# Editing a nanobody against an Acidaminococcus ribonuclease P protein

The starting design is a 126-residue nanobody that sets all three CDR loops against its target, the protein component of ribonuclease P from Acidaminococcus. Every structure and outcome here is a computed prediction, and none has been measured experimentally.

Target: MPRKNTYTQAHRVKAHEDFQKIHDKGQSVVDGYGVFYFLPSPHDHSQLGTAVGKKLGNAVLRNKIKRRMRETFRQHQYRLKKPVSIVWVARRRLAHAPFAMYETVFLRLAKKAGLL

Starting nanobody: QVQLVESGGGLVQPGGSLRLSCAASGSIADFSRLGWYRQAPGKQRELVAHIGLFGYTKYADSVKGRFTISRDNAKNTVYLQMNSLKPEDTAVYYCNERVPPEGSGAGGRGGYYESWGQGTQVTVSS

Computed backbone of the complex, before any changes:
Amino acid sequence: MPRKNTYTQAHRVKAHEDFQKIHDKGQSVVDGYGVFYFLPSPHDHSQLGTAVGKKLGNAVLRNKIKRRMRETFRQHQYRLKKPVSIVWVARRRLAHAPFAMYETVFLRLAKKAGLL
Amino acid sequence: QVQLVESGGGLVQPGGSLRLSCAASGSIADFSRLGWYRQAPGKQRELVAHIGLFGYTKYADSVKGRFTISRDNAKNTVYLQMNSLKPEDTAVYYCNERVPPEGSGAGGRGGYYESWGQGTQVTVSS
Repeated sequence: MPRKNTYTQAHRVKAHEDFQKIHDKGQSVVDGYGVFYFLPSPHDHSQLGTAVGKKLGNAVLRNKIKRRMRETFRQHQYRLKKPVSIVWVARRRLAHAPFAMYETVFLRLAKKAGLL
Repeated sequence: QVQLVESGGGLVQPGGSLRLSCAASGSIADFSRLGWYRQAPGKQRELVAHIGLFGYTKYADSVKGRFTISRDNAKNTVYLQMNSLKPEDTAVYYCNERVPPEGSGAGGRGGYYESWGQGTQVTVSS
């Protein structure tokens, strides 16, 4: 049976040093909507860190984008073929995109990264 | 193609301060890593400082507490504030940008573009 879609505090990239490590040493893929930086996860599950720059909008908008990114990860992380730690950076086009586009972007970047 | 141009170098006495600037000819992506490296005569180029996603920084041990890196994305500029300068800080200072390639290249994975400035001389001597 498929694993349940979960996103707990354990699924977040929380430590500043881990976020920096993924950005500095991770592989990356990019499209017009976003960037994935990624490394193998040190855990038995995947993790997501969200990155939404201040120039994309005010705090209310940036938090909305982050929630949509986390929800998309929660729904689709079971498709990832191995545990991976991902920093997902929003680009401006994602900030203006409907929520339905977040799934398309996540899966497209994951495919480019060889994670599916 | 982003061109990087450093400025603010010069001759300064020990204990003095300088502020280096690095202006980019085009937009710097907010997901890029920007940094300062230096190269003294006869030595290899070494990291001085870099600033990454959303402002987190890393410094060489030799400059911690004395140097501060910052970025102004609206001006497409990165700065290095250098205080309490020592003769050992004498070098050519280079600005650097590291960014993922746009446009999916072959395979669509990993690889970074790096852009470098031509350097600015900093000389610390009595």

Numbering runs sequentially along each chain, without an antibody scheme. In CDR1, Phe31 lies on the target's strands at Val35 and Val89, while Arg33 pairs with the target's Asp24. CDR2 residues Leu53, Phe54 and Tyr56 surround Phe19 on a target helix. From CDR3, Arg98 hydrogen-bonds to that helix's backbone, Pro100 and Tyr112 rest on the target's Ser28 and Tyr37, and Glu102 pairs with its Arg91.

Each mutant is made from, and compared with, the best design so far, called the working design. Edits always refer to the nanobody.

## Phe54Glu and Ala106Pro

Phe54Glu with Ala106Pro is predicted to bind better. In CDR2, Phe54 covers the target's Phe19, Ala51, Val52 and Gly53, whereas glutamate keeps only Phe19 and Ala51. CDR3 position 106 has no lasting contact before or after. An acid may suit this basic target, or proline may stiffen a glycine-rich loop, but the effects cannot be separated. Both edits enter the working design.

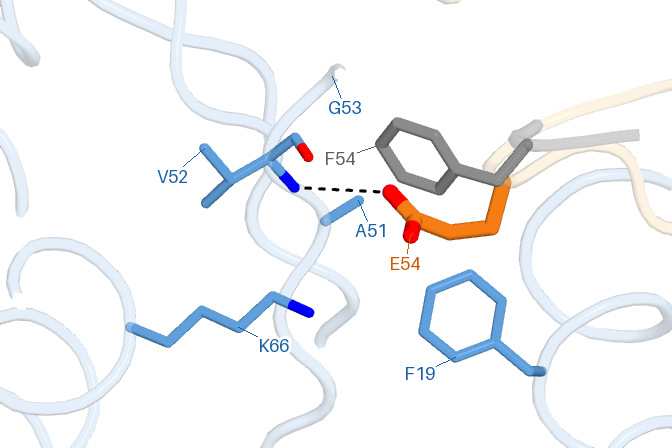
Phe54Glu, with the old side chain gray and the new one orange, beside target residues Phe19, Ala51 and Lys66 in blue. Each close-up shows one of several predicted models, with close polar atoms joined by dashes; some don't hold up in repeat predictions, and the text doesn't count them.

## Tyr112Glu

Tyr112Glu is predicted to diminish binding sharply. This CDR3 tyrosine hydrogen-bonds to the target's Gly26 backbone and lies against its Ser28 and Tyr37. Glutamate only grazes that pair, the nanobody shifts, and its Arg98 loses the bond to the target's His23 backbone. The ring probably braces this side of the interface, and Tyr112 stays.

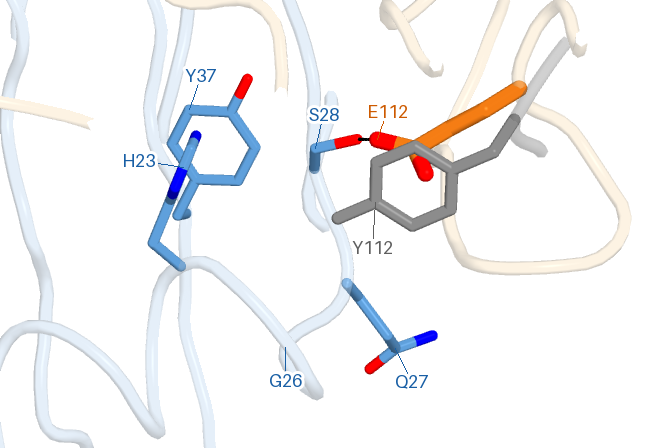
Tyr112Glu beside the target's Gly26, Ser28 and Tyr37.

## Asp30Leu, Ser32Tyr and Gly105Asp

Together, Asp30Leu, Ser32Tyr and Gly105Asp are predicted to bind far worse, leaving no reliable placement. In CDR1, Asp30 only brushes the target's Lys55 and Ser32 its His23, while Gly105 in CDR3 has no regular partner. Such light contacts do not explain the loss, though bulkier residues might disturb CDR1. None is kept.

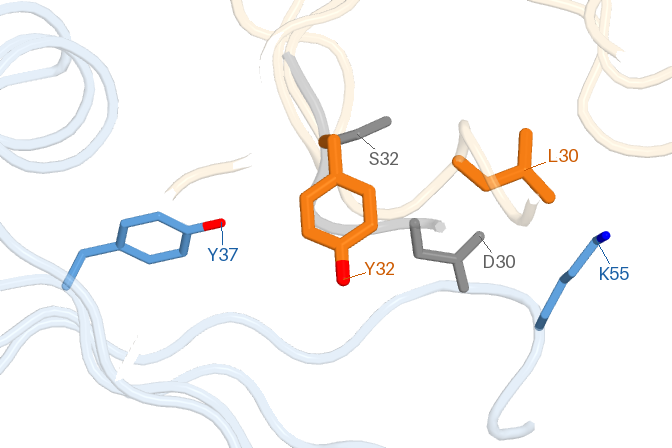
Asp30Leu and Ser32Tyr, laid onto the earlier pose, near the target's Tyr37 and Lys55.

## Arg33Asp, Glu54Phe and Arg98His

Combining Arg33Asp, Glu54Phe and Arg98His is predicted to diminish binding greatly, and the model cannot dock the mutant with confidence. Both arginines engage the target's Asp24, Arg33 through a salt bridge and Arg98 through its backbone. Aspartate would bring like charges together, and histidine has less reach. With position 54 also reverting, the cause is uncertain, and the set is dropped.

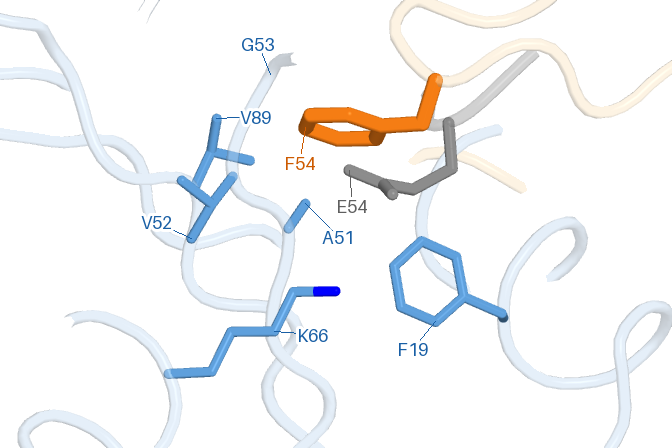
Glu54Phe, laid onto the earlier pose, near the target's Phe19, Ala51 and Lys66.

## Asp30Trp, Phe31Thr and Glu54Phe

The mutant carrying Asp30Trp, Phe31Thr and Glu54Phe is predicted to bind much worse, with no dependable pose. Phe31 covers the target's Val35, Val89 and Arg91, a surface threonine is probably too small to fill. The other edits put large rings in place of acids near the target's Lys55 and Phe19, and may contribute. All are discarded.

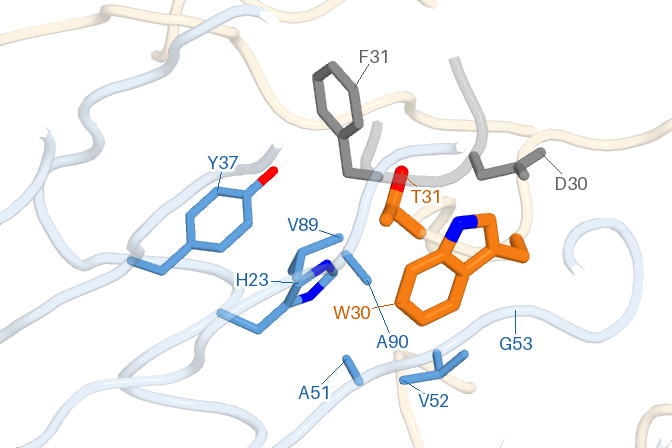
Phe31Thr and Asp30Trp near the target's His23, Tyr37 and Val89.

## Lys58Arg

Lys58Arg is predicted to leave binding about the same. The CDR2 lysine skims the target's Gln20 and Asp24. Arginine keeps the positive charge and forms a salt bridge to Asp24, while the nanobody's Tyr56 gains contact with Gln20. The bridge may add little because Arg33 already pairs with that acid. The working design retains lysine.

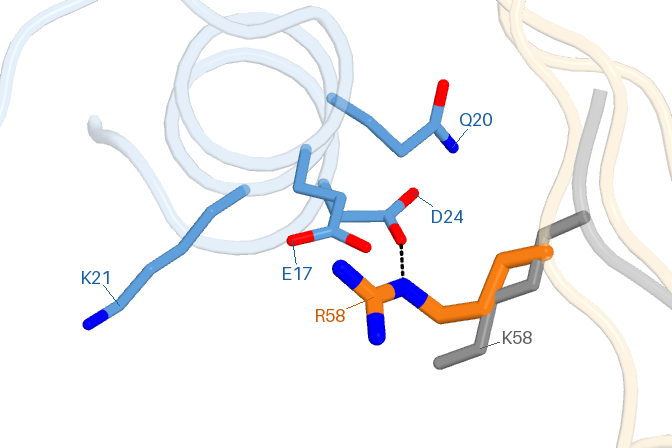
Lys58Arg beside the target's Gln20 and Asp24.

## Asp30Ser, Lys58Arg and Arg98Leu

With Asp30Ser, Lys58Arg and Arg98Leu, predicted binding is far worse and no convincing complex forms. Lys58Arg is neutral alone, which points toward the other edits. Leucine cannot reproduce Arg98's hydrogen bonds to the target's His23 and Asp24 backbone, making it the likelier cause, although serine also removes a charge near the target's Lys55. Nothing carries forward.

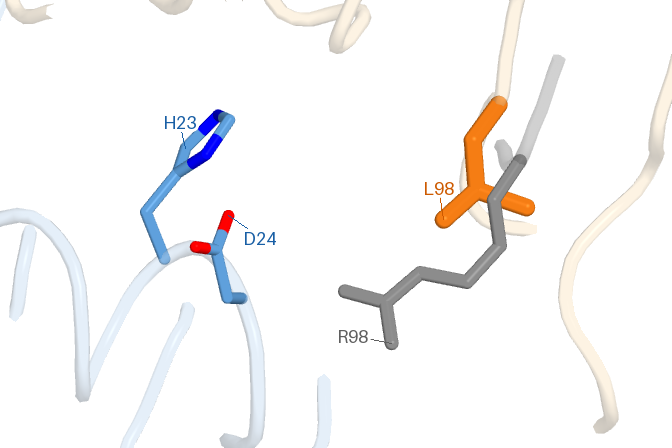
Arg98Leu beside the target's His23 and Asp24.

## Arg33Lys and Tyr112Arg

Arg33Lys plus Tyr112Arg is predicted to bind worse. Lys33 preserves the salt bridge to the target's Asp24 but leaves its His23, and Arg112 holds none of the tyrosine's contacts. The pose moves, bringing new contacts for CDR2, including a bridge from Glu54 to the target's Lys66, but costing Phe31 its hydrogen bonds. Losing the tyrosine is a plausible cause, given Tyr112Glu. Neither edit is adopted.

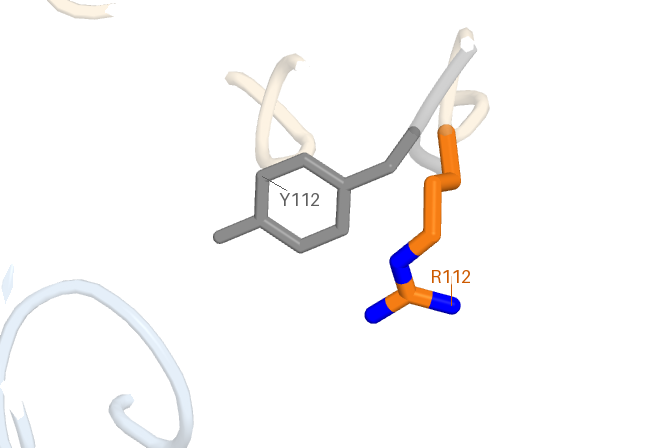
Tyr112Arg, with the old binder laid onto the new pose and no target residue close enough to draw.

## Leu53Ile, Tyr56Asn and Lys58Thr

Leu53Ile, Tyr56Asn and Lys58Thr are predicted to diminish binding severely, and the placement becomes uncertain. Leu53 nestles among the target's Phe19, His23, Tyr37 and Val89, where isoleucine's earlier branch may fit poorly. Asparagine removes the ring lying on the target's His16 and Phe19, and threonine removes a charge near its Asp24. Any could matter, and all are set aside.

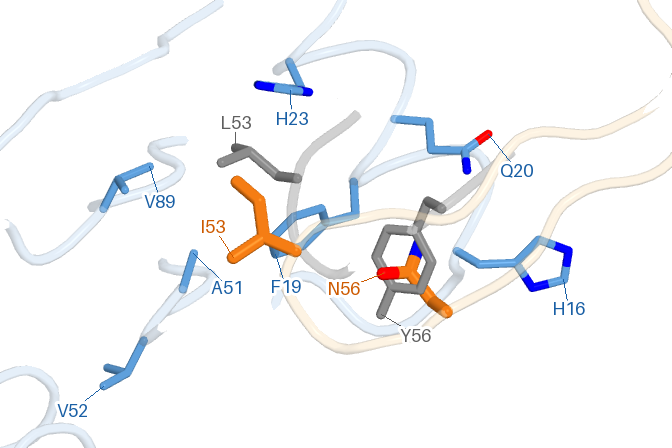
Leu53Ile and Tyr56Asn near the target's His16, Phe19, His23 and Val89.

## Phe31Tyr, Gly108Ser and Arg109Pro

Phe31Tyr, Gly108Ser and Arg109Pro together are predicted to boost binding. Tyr31 keeps the phenylalanine's contacts. In CDR3, Ser108 forms a backbone-to-backbone hydrogen bond with the target's Lys112, which glycine only approached. Pro109 trades arginine's hydrogen bond to the target's Gln27 for packing on Gln27 and Ala113. A firmer, less positive loop may suit this surface, though no single edit can be credited. All join the working design.

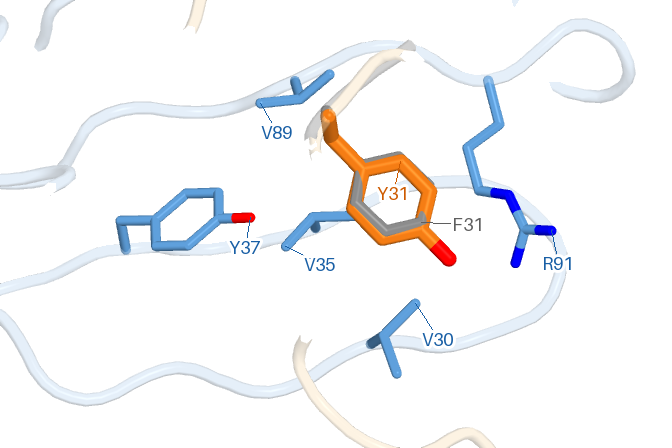
Phe31Tyr among the target's Val35, Tyr37, Val89 and Arg91.

## Gly111Gln

Gly111Gln is predicted to bind better. The CDR3 glycine just reaches the target's Ser28, and glutamine has no persistent contact at all. The gains appear elsewhere: the nanobody's Glu54 bridges to the target's Lys66, Gly103 hydrogen-bonds to its Lys112, and Pro106 settles on its Val29. Replacing a flexible glycine may help organize the loop. This becomes the working design.

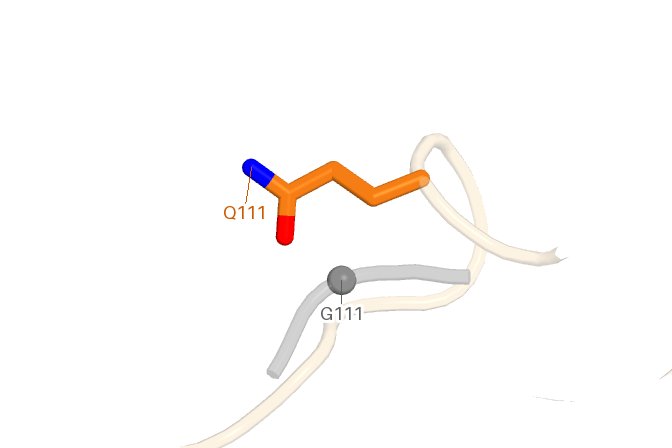
Gly111Gln, with no target residue near enough to be drawn.

## Gly107Asn

Gly107Asn is predicted to diminish binding. Gly107 in CDR3 pairs backbone to backbone with the target's Ser28, and asparagine keeps that bond while adding more to the same residue. However, Pro106 leaves the target's Val29, Pro109 leaves its Gly26, and Tyr112 loses its own bond to Ser28. Accommodating a side chain seems to unsettle the neighbours, so glycine remains.

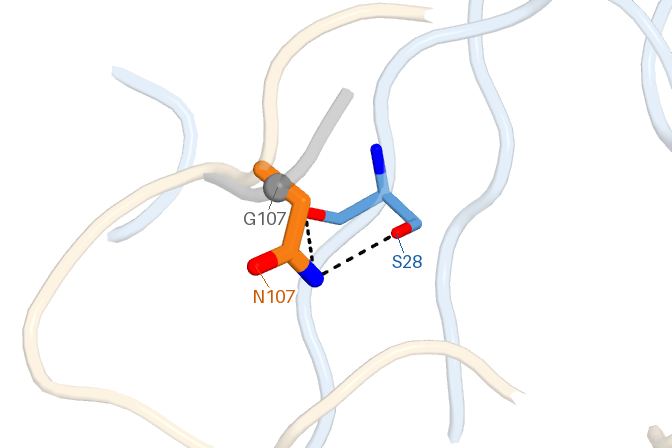
Gly107Asn beside the target's Ser28.

## Tyr31Phe, Leu53Ile and Glu54Phe

For Tyr31Phe, Leu53Ile and Glu54Phe, predicted binding is much worse, without a trustworthy pose. Phe31 is tolerated in earlier working designs, so suspicion falls more on CDR2. Isoleucine reshapes the contact with the target's Phe19 and His23, and Phe54 cannot supply glutamate's bridge to the target's Lys66 or hydrogen bond to its Val52 backbone. The working design is unchanged.

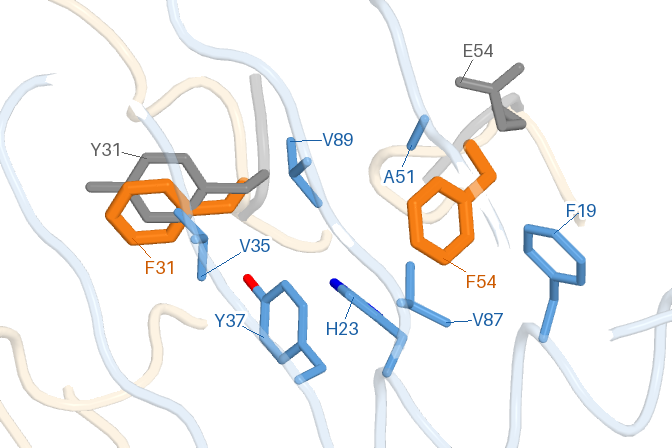
Tyr31Phe and Glu54Phe near the target's Phe19, Val35, Tyr37 and Ala51.

## Pro106Met

Pro106Met is predicted to bind far worse. Proline now sits against the target's Val29, Phe38 and Ala113, but methionine reaches only Ala113. The nanobody also loses Glu54's salt bridge, Pro109's contact with the target's Lys25 and Tyr112's bond to its Ser28. Proline's compact, rigid ring probably shapes the loop as well as covering this hydrophobic patch, and it stays.

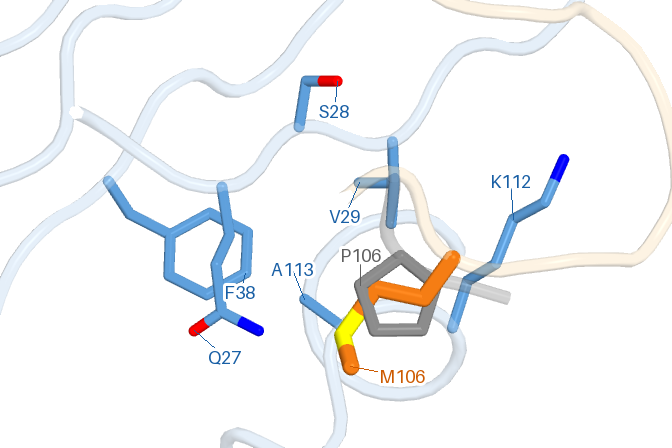
Pro106Met near the target's Val29, Phe38 and Ala113.

## Tyr56Pro, Gly103Pro and Gly107Asp

Tyr56Pro, Gly103Pro and Gly107Asp are predicted to diminish binding heavily, with no binding mode standing out. The first removes the ring on the target's His16 and Phe19. The others restrict glycines whose backbones bond to the target's Lys112 and Ser28, and proline also lacks an amide hydrogen to donate. Each is a plausible cause, and none is retained.

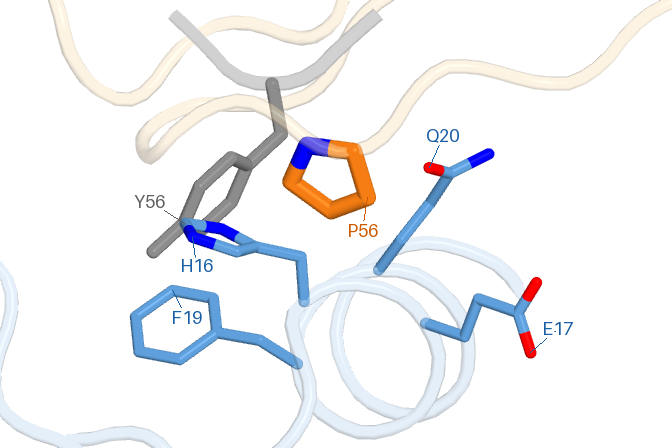
Tyr56Pro near the target's His16, Phe19 and Gln20.

## Glu54Tyr

Glu54Tyr alone is predicted to bind much worse, leaving the docking unresolved. Glutamate combines packing on the target's Phe19 and Ala51 with polar bonds to its Val52 and Lys66. Tyrosine adds bulk and removes the charge. The starting design does dock with Phe54, so a ring can fit, but the present pose appears to rely on the acid. Glu54 is kept.

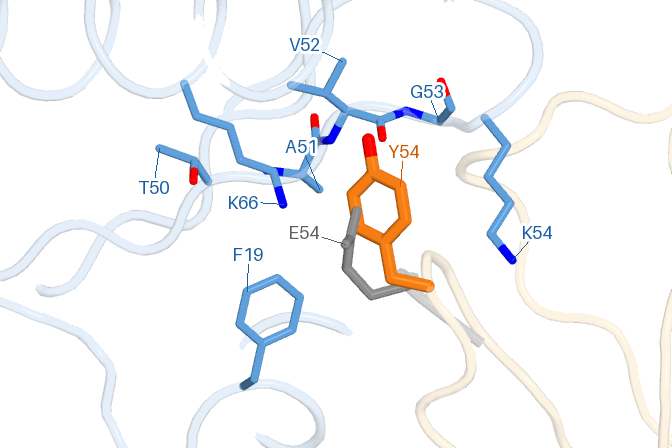
Glu54Tyr, laid onto the earlier pose, near the target's Phe19, Ala51, Val52 and Lys66.

## Ile28Gly, Ser32Glu and Tyr112Leu

The combination of Ile28Gly, Ser32Glu and Tyr112Leu is predicted to bind far worse, and no pose is credible. Ile28 and Ser32 in CDR1 make only glancing contact with the target's Lys55 and His23. Leucine cannot make Tyr112's hydrogen bonds to the target's Gly26 and Ser28, consistent with the other losses at this position, though CDR1 may also be disturbed. The edits are dropped.

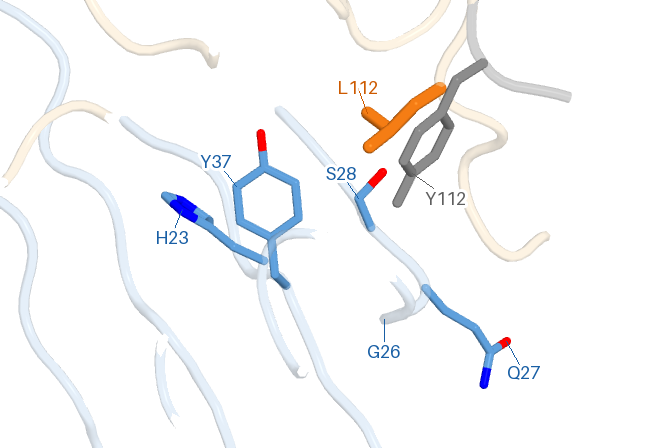
Tyr112Leu beside the target's Gly26, Ser28 and Tyr37.

## Lys58Ile

Lys58Ile is predicted to diminish binding greatly. Isoleucine rests on the target's Gln20, which lysine hardly reaches, but the nanobody shifts. Tyr31 loses its hold on the target's His23 and Val89, and Glu54 leaves its Phe19. Since arginine is tolerated, this position may need a long, positive side chain despite making little direct contact. Lysine stays.

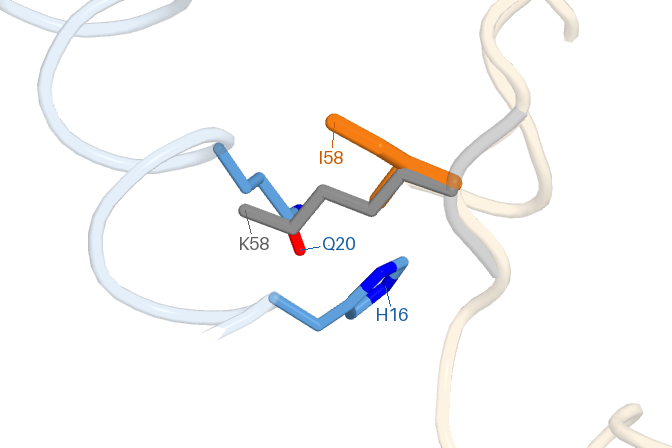
Lys58Ile, with the old binder laid onto the new pose, near the target's His16 and Gln20.

## The resulting design

The best design overall is the Gly111Gln mutant, which also carries Phe31Tyr, Phe54Glu, Ala106Pro, Gly108Ser and Arg109Pro. It is predicted to bind far better than the start, with a confidently modelled interface.

Its sequence: QVQLVESGGGLVQPGGSLRLSCAASGSIADYSRLGWYRQAPGKQRELVAHIGLEGYTKYADSVKGRFTISRDNAKNTVYLQMNSLKPEDTAVYYCNERVPPEGSGPGSPGQYYESWGQGTQVTVSS

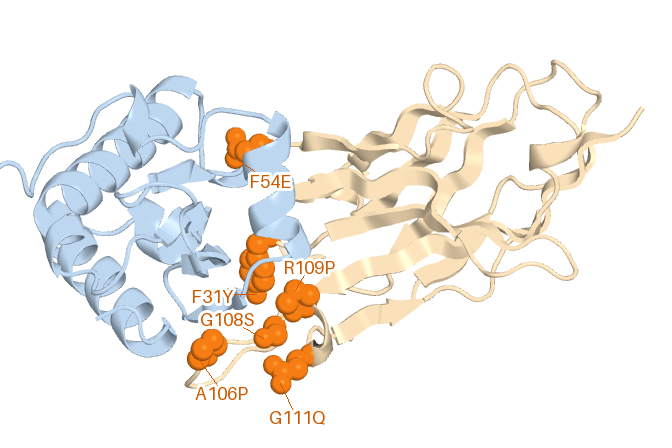
The whole final complex, with the target pale blue, the binder pale orange and side chains differing from the start as orange spheres.

## What this target wants from a binder

Around the target's Phe19 and neighbouring strands, the predictions favor a nanobody with an aromatic at 31, leucine at 53 and tyrosine at 56. Around the target's Asp24, they favor arginines at 33 and 98, with lysine or arginine at 58. Support for positions 31, 33, 53, 56 and 98 comes only from contacts and combined edits.

Single edits give firmer evidence for Glu54 facing the target's Lys66, and for Tyr112 against its Gly26, Ser28 and Tyr37. They also favor Pro106 on the target's Val29 and Phe38, Gly107 close against its Ser28, and glutamine over glycine at 111.

The predictions argue against replacing Tyr112, putting a ring at 54, a branched hydrophobe at 58 or a long flexible chain at 106, and adding a side chain at 107. An extra hydrogen bond or salt bridge is not enough by itself, so check what each edit does to the contacts around it.